# Designing a nanobody against arsenate reductase ArsC

The target is arsenate reductase ArsC from *Sulfurimonas aquatica*.

Target sequence: MNVNKKVLLLCSDNSSLSIIAQAILTKYLSEIDFFSGATKKSKKIDANVIKSLSSHLLWRDEYNSKVYDQNPDINYDLVITLCDKSSKECPKSLSKSTQIQIEYDVPTKNSLSEIEQIIKEMKMELIPIVRNELSE

Starting nanobody, numbered sequentially along the chain: DVQLVESGGGLVQPGGSLRLSCAASGDISSIVLTGWYRQAPGKQRELVATILSNGDAIYADSVKGRFTISRDNAKNTVYLQMNSLRPEDTAVYYCNAIVRVTRTLLGSYWGQGTLVTVSS

This is the structural model for those sequences.
């Protein structure tokens, strides 16, 4: 039976930062289940996000933009908010989970260069942080 | 709160070496990860190297084999040893720490930066 730790990645609309984070973390920390979501209202995943993740072999067709699953029976081992807005909007129903706030610049143009820079930073920063937070 | 102070920057010839220091003070037991960033004039800031509290280190491809990040726990100082320096390494180097502020909140703290100039 698979008893993987569960991590929820939040941003305000689940169209870029949280999808990128989910893809990177899923690739490099395969023993952990990563979920992503919008805190309130989702937007379609940006085409350049899909393109950049695909070129890095990080994209999976199962990734989609949605408001996070609000089922109170789900216990996340870690909840990560990736921008100031999502941190302020984080619902109290997630208060049982360890929460961390790690701020990344929201890509204002969703250009390929902005997305490439975010990918590089998350690989060097986010992976080791998640490993550390879940290692007990 | 954590305070970070960088030092060790300066003028060096290509092929030379410098050792940067990032001294931490305050609630230093809460530091999860320390990193070195750099920013050249007119360029985006880029992450150069990170080190976890357990000593694990990760490097940007542009500096692998030339730069080494390390930590001295007795002095609460993180070092960046920069060898085989090139003109493209010219930048202001910033220390950054990811710190556990509360049980549920990690925060980011920055130093003021130290200038490295690689020029003949």

All structures and binding effects here are computed estimates that only experiments could confirm.

## Trial 1: N96D

The nanobody's Asn96, in CDR3, lies just within reach of target Glu125. With N96D, the design is predicted to bind much more weakly than the starting baseline, and no reliable complex emerges. Aspartate is similar in size but negatively charged, so repulsion from Glu125 is the likely cause.

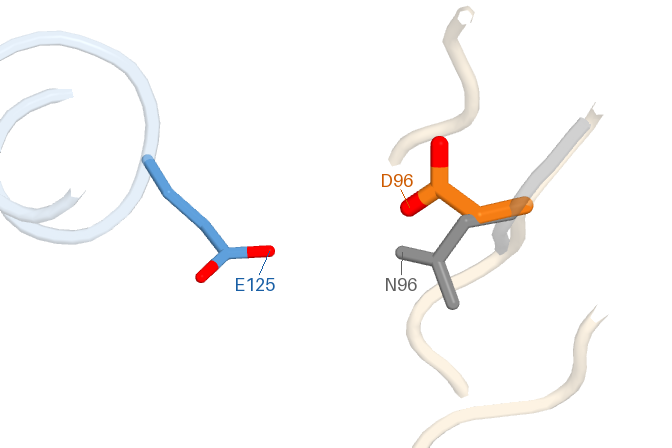
N96D near Glu125, overlaid on the earlier pose, with the old side chain gray, the new one orange and target residues blue. Dashes in these pictures mark polar contacts in a single prediction; a bond that most other predictions lack is treated as absent in the text.

## Trial 2: L52F

Leu52 in CDR2 rests against Pro128 on a target helix. L52F gives far weaker predicted binding, and the nanobody's placement becomes uncertain. Phenylalanine is still hydrophobic, but its rigid ring may not fit where the branched leucine does.

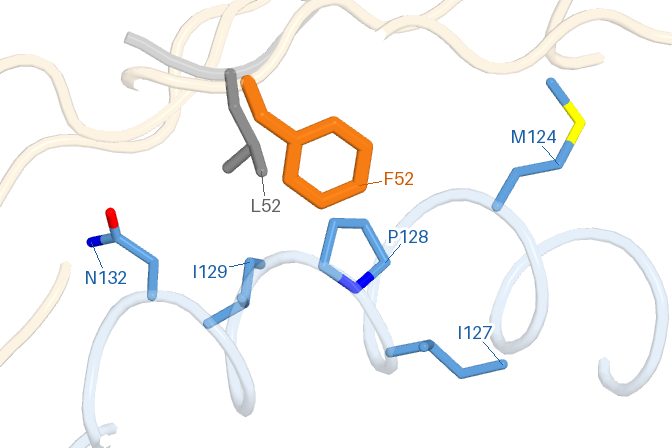
L52F overlaid on the earlier pose, with target Met124, Pro128 and Asn132.

## Trial 3: L33F and R100P

Leu33 in CDR1 contacts target Pro128, while Arg100 in CDR3 forms a salt bridge with target Glu133. Changed together, they yield a design predicted to bind far more weakly, without a dependable pose. Proline cannot make the salt bridge and restricts the backbone, and phenylalanine may crowd the helix. Either could be responsible.

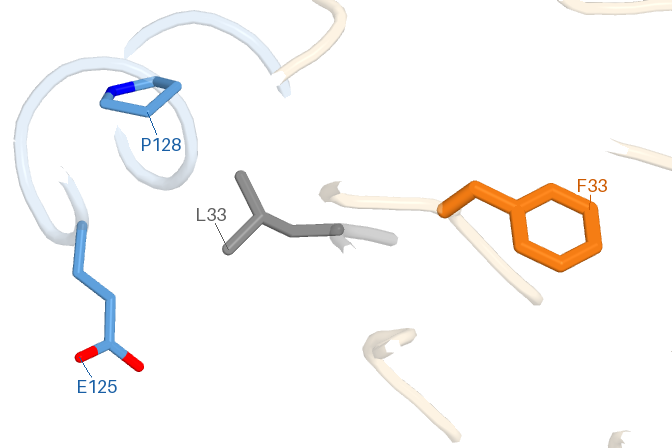
L33F beside target Glu125 and Pro128.

## Trial 4: V32Q

Val32 in CDR1 sits against target Asn132. The V32Q variant is expected to bind much more weakly and finds no convincing position on the target. Glutamine could in principle hydrogen-bond to asparagine, but a compact nonpolar side chain may better support this contact or the loop's shape.

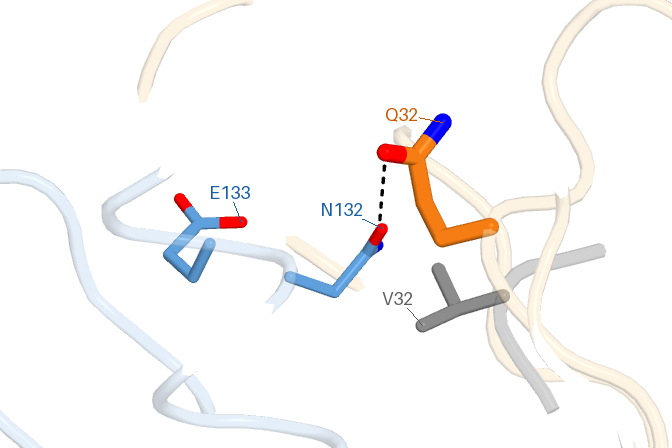
V32Q beside target Asn132 and Glu133.

## Trial 5: L52Y and T104L

This trial changes Leu52, which contacts target Pro128, and Thr104 in CDR3, which grazes Gln99 and Ile100 on a target strand. Predicted binding is far weaker, with no trustworthy pose. As in trial 2, a ring at position 52 may fit poorly, although T104L could also contribute.

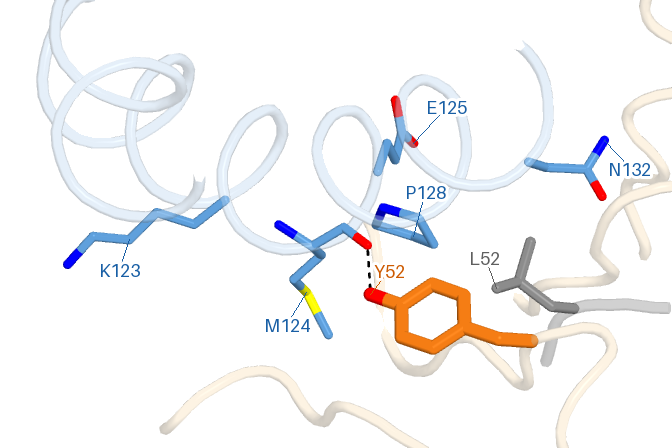
L52Y with target Met124, Pro128 and Asn132.

## Trial 6: Y59T

Tyr59 in CDR2 makes only glancing contact with target Met124. With Y59T, the nanobody is predicted to bind much more tightly, and this design becomes the baseline. Thr59 is just as peripheral, so its contacts do not explain the gain. An indirect effect on the shape of CDR2 is possible.

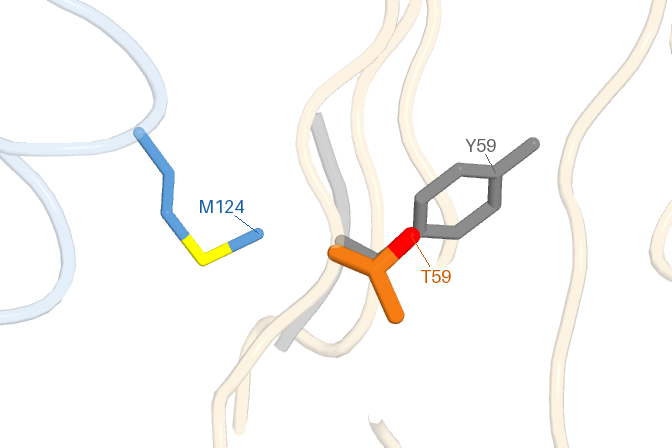
Y59T near target Met124.

## Trial 7: I98N

Ile98 in CDR3 lies against Ile129 on a target helix. I98N is predicted to bind more weakly than the baseline and is not kept. Asn98 still reaches Ile129, but a polar amide is probably a poorer partner for that hydrocarbon side chain.

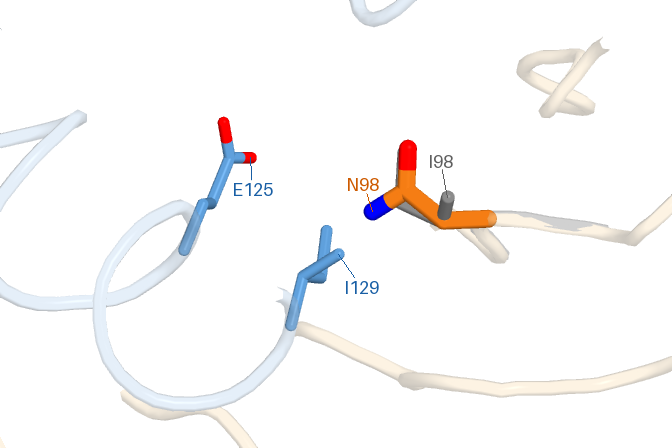
I98N with target Glu125 and Ile129.

## Trial 8: I58D and I98F

Ile58 in CDR2 touches target Met124 and Pro128, and Ile98 touches target Ile129. The double variant is predicted to bind more tightly, so both changes join Y59T in the baseline.

Phe98 keeps Ile129 and also reaches target Ile102, Tyr104 and Glu125, bridging the helix and the strand. Asp58 retains Met124 but gives up Pro128, and framework Ala60 loses touch with Met124. The ring's wider packing is a plausible source of the gain, though this trial cannot separate the changes.

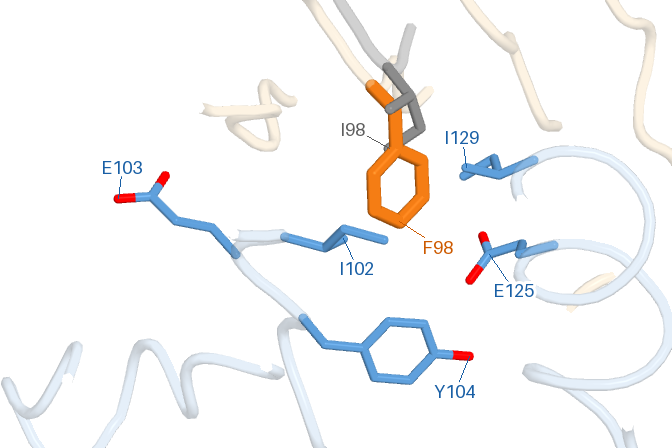
I98F among target Ile102, Tyr104, Glu125 and Ile129.

## Trial 9: D58L

The baseline's Asp58 leans on target Met124. D58L leaves predicted binding essentially unchanged, and aspartate stays. Leu58 restores the contact with target Pro128 to no evident benefit. Position 58 thus seems tolerant of quite different chemistry, which points indirectly to Phe98 as the useful change in trial 8.

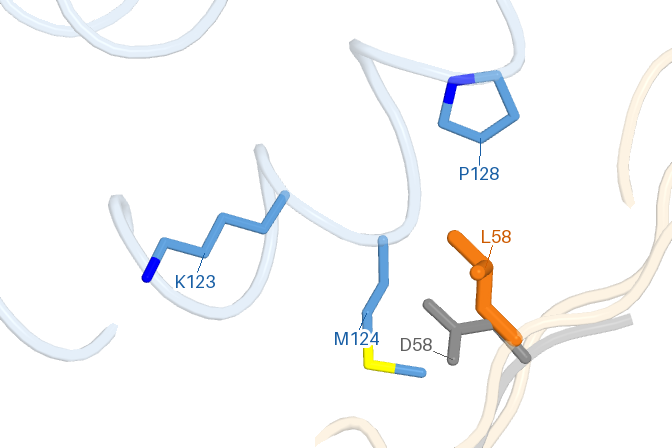
D58L beside target Met124 and Pro128.

## Trial 10: F98Y and S108E

Phe98 nestles among target Ile102, Tyr104, Glu125 and Ile129, while Ser108 in CDR3 hydrogen-bonds through its backbone to target Lys85. The variant carrying both changes is predicted to bind far more weakly.

Tyr98 loses Tyr104, and Glu108 brings a negative charge close to target Glu125. Val32 picks up a contact with target Asn132, but the nanobody loses the links from Gln44 to Gln117, Arg45 to Glu121 and Thr104 to Gln101. Charge repulsion may be shifting the interface, though the tyrosine could share the blame.

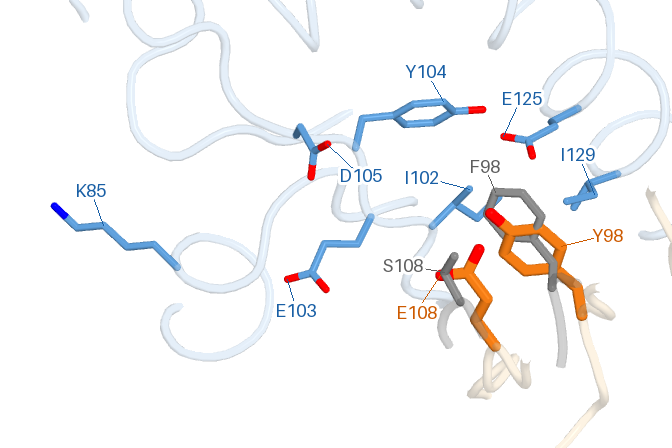
F98Y and S108E with target Lys85, Ile102, Tyr104, Glu125 and Ile129.

## Trial 11: S108F

Here only Ser108, with its backbone bond to target Lys85, is changed. S108F is modelled as binding more weakly than the baseline.

Phe108 trades that bond for packing against target Ile102 and Glu103. New contacts appear elsewhere, including a hydrogen bond from Asn96 to target Glu125. However, Gln44 and Thr104 lose their hydrogen bonds to the target, and Leu106 leaves target Ile102. The ring seems to make room for itself at the expense of more useful interactions.

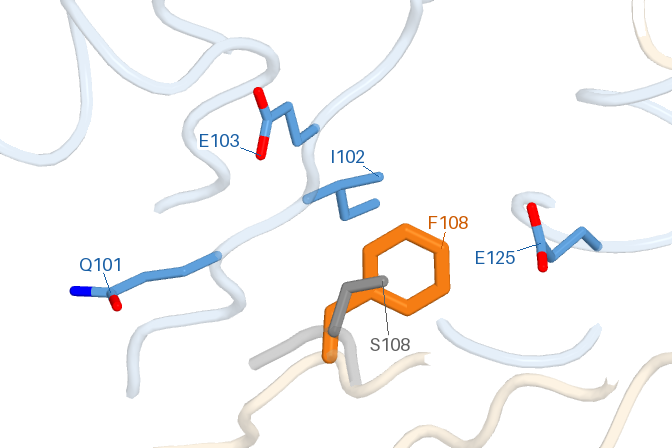
S108F with target Gln101, Ile102, Glu103 and Glu125, the old binder overlaid on the new pose.

## Trial 12: T50Y

Thr50 in CDR2 touches target Met124 and hydrogen-bonds to its backbone. Much weaker binding is predicted for T50Y, and the complex cannot be placed with confidence. Tyrosine also has a hydroxyl, but carries it at the end of a bulky ring that probably cannot fit so near the helix.

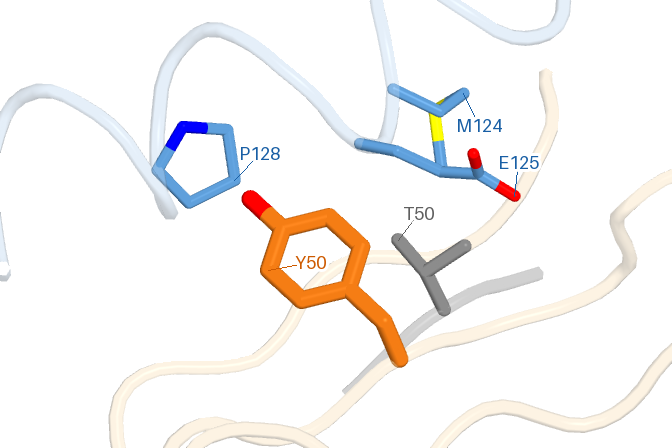
T50Y with target Met124, Glu125 and Pro128.

## Trial 13: S108E

Ser108, the backbone partner of target Lys85, now becomes glutamate with no accompanying change. This variant is predicted to bind far more weakly.

Glu108 again lies near target Glu125, and the nanobody's contacts from Tyr37 to Glu121, Gln44 to Gln117 and Asp58 to Met124 disappear. S108E is therefore enough to account for trial 10. Since neutral phenylalanine costs less, charge repulsion probably adds to a penalty for size.

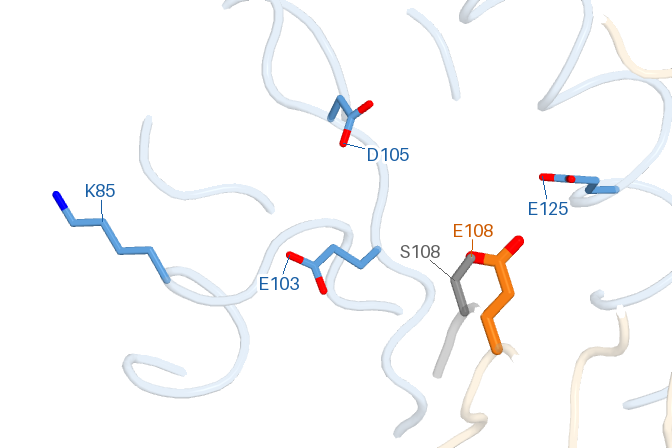
S108E with target Lys85, Glu103, Asp105 and Glu125.

## Trial 14: L106I

Leu106 in CDR3 makes backbone hydrogen bonds with target Gln101 and Glu103, and its side chain lies on target Ile102. L106I is predicted to bind about as tightly as the baseline, which keeps leucine.

Ile106 preserves these interactions and also touches target Glu133, while Leu33 loses contact with target Glu125. Backbone pairing along the strand likely accommodates either of these similar side chains.

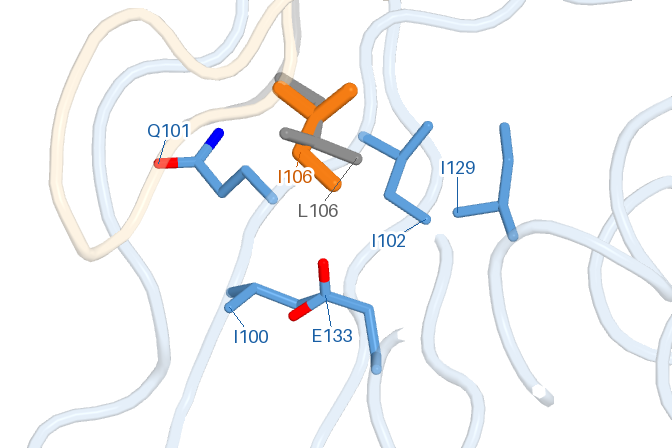
L106I with target Gln101, Ile102 and Glu133.

## Trial 15: T50F and T59M

Both threonines neighbor target Met124: Thr50 bonds to its backbone, whereas Thr59 only brushes it. With the pair replaced, predicted binding is far weaker and no credible pose remains. Phe50 cannot make the side-chain hydrogen bond and probably crowds the helix, as suspected for Tyr50. The effect of T59M alone is unknown.

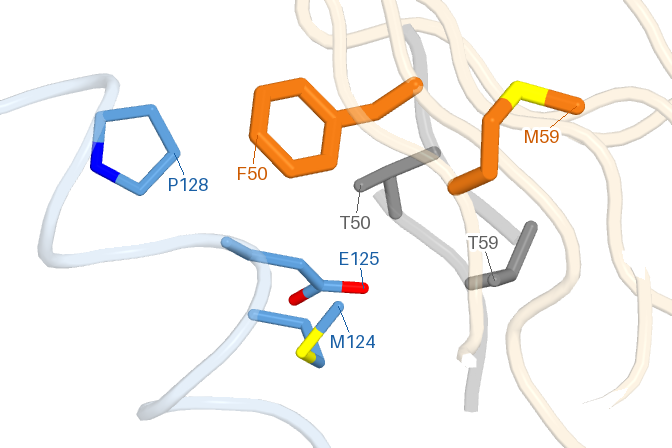
T50F and T59M with target Met124, Glu125 and Pro128.

## Trial 16: T50N and F98Y

This trial changes Thr50, which both packs against target Met124 and bonds to it, and Phe98, which spans the target's helix and strand. The resulting nanobody is expected to bind much more weakly.

Asn50 keeps the hydrogen bond but not the packing. Tyr98 gains a hydrogen bond to target Glu125 yet again loses Tyr104, and Gln44 no longer bonds to target Gln117. The new bond apparently does not make up for these losses, but neither change can be singled out.

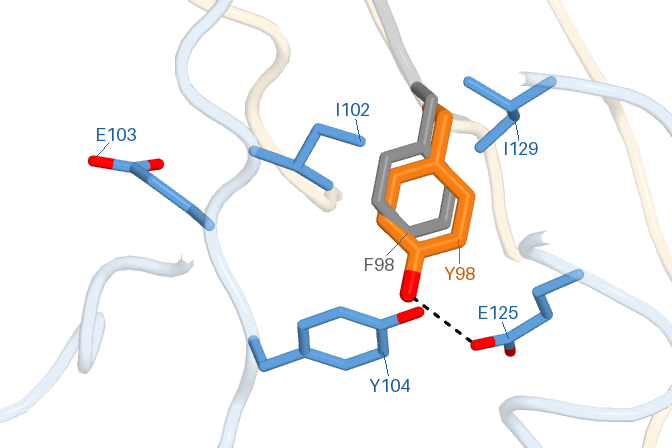
F98Y among target Ile102, Tyr104, Glu125 and Ile129.

## Trial 17: F98D

Phe98 covers target Ile102, Tyr104, Glu125 and Ile129. For F98D, predicted binding falls far below the baseline, and the pose is unreliable. Aspartate removes the ring and would put a negative charge beside Glu125 in largely nonpolar surroundings. Both effects are likely unfavorable.

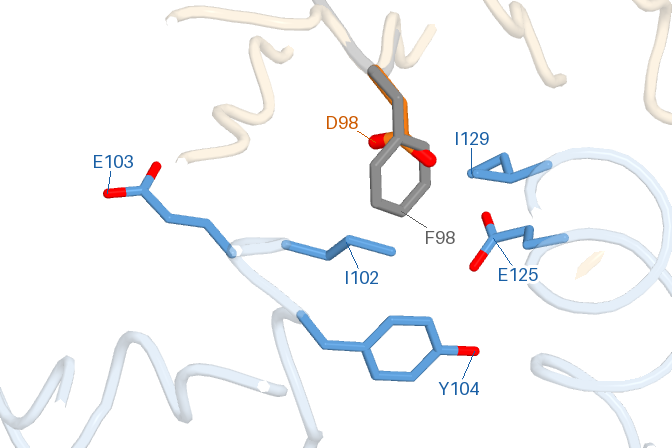
F98D overlaid on the earlier pose, with target Ile102, Tyr104, Glu125 and Ile129.

## The best design

The best design comes from trial 8 and carries I58D, Y59T and I98F. It is predicted to bind much more tightly than the starting nanobody, with a confidently modelled interface.

Final sequence: DVQLVESGGGLVQPGGSLRLSCAASGDISSIVLTGWYRQAPGKQRELVATILSNGDADTADSVKGRFTISRDNAKNTVYLQMNSLRPEDTAVYYCNAFVRVTRTLLGSYWGQGTLVTVSS

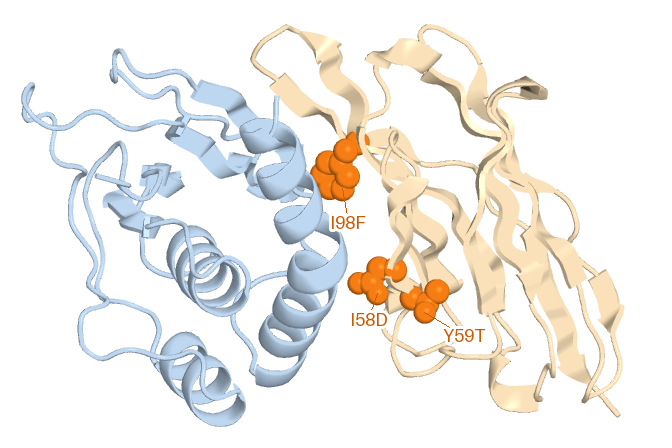
The final complex, with the target pale blue, the nanobody pale orange and the changed side chains as orange spheres.

## What this target wants

The predictions favor a binder that covers the target's helical surface from Gln117 to Glu133 while pairing with the strand around Gln101 to Glu103. Between them, nanobody position 98 does best with a large nonpolar side chain, phenylalanine among those tried. Along the strand, Thr104 and Leu106 supply backbone hydrogen bonds, and isoleucine serves equally well at 106.

Against target Met124 and Pro128, the models favor compact residues: Thr50 for both packing and a hydrogen bond, and leucine at 52. Val32 and Leu33 are also worth retaining, although Leu33 is never changed alone. Position 58 accepts aspartate or leucine, and 59 prefers threonine to tyrosine for reasons the contacts leave unclear.

Polar links complete the modelled interface, joining nanobody Tyr37 to target Glu125, Gln44 to Gln117, Arg45 to Glu121, Arg100 to Glu133 and Trp110 to Asp105. None is tested in isolation, but the Gln44 bond is repeatedly missing from variants predicted to bind more weakly.

Above all, the predictions argue against acidic residues at 96, 98 and 108, all near target Glu125. They also disfavor aromatic rings at 50, 52 and 108, where the smaller original side chains fare better.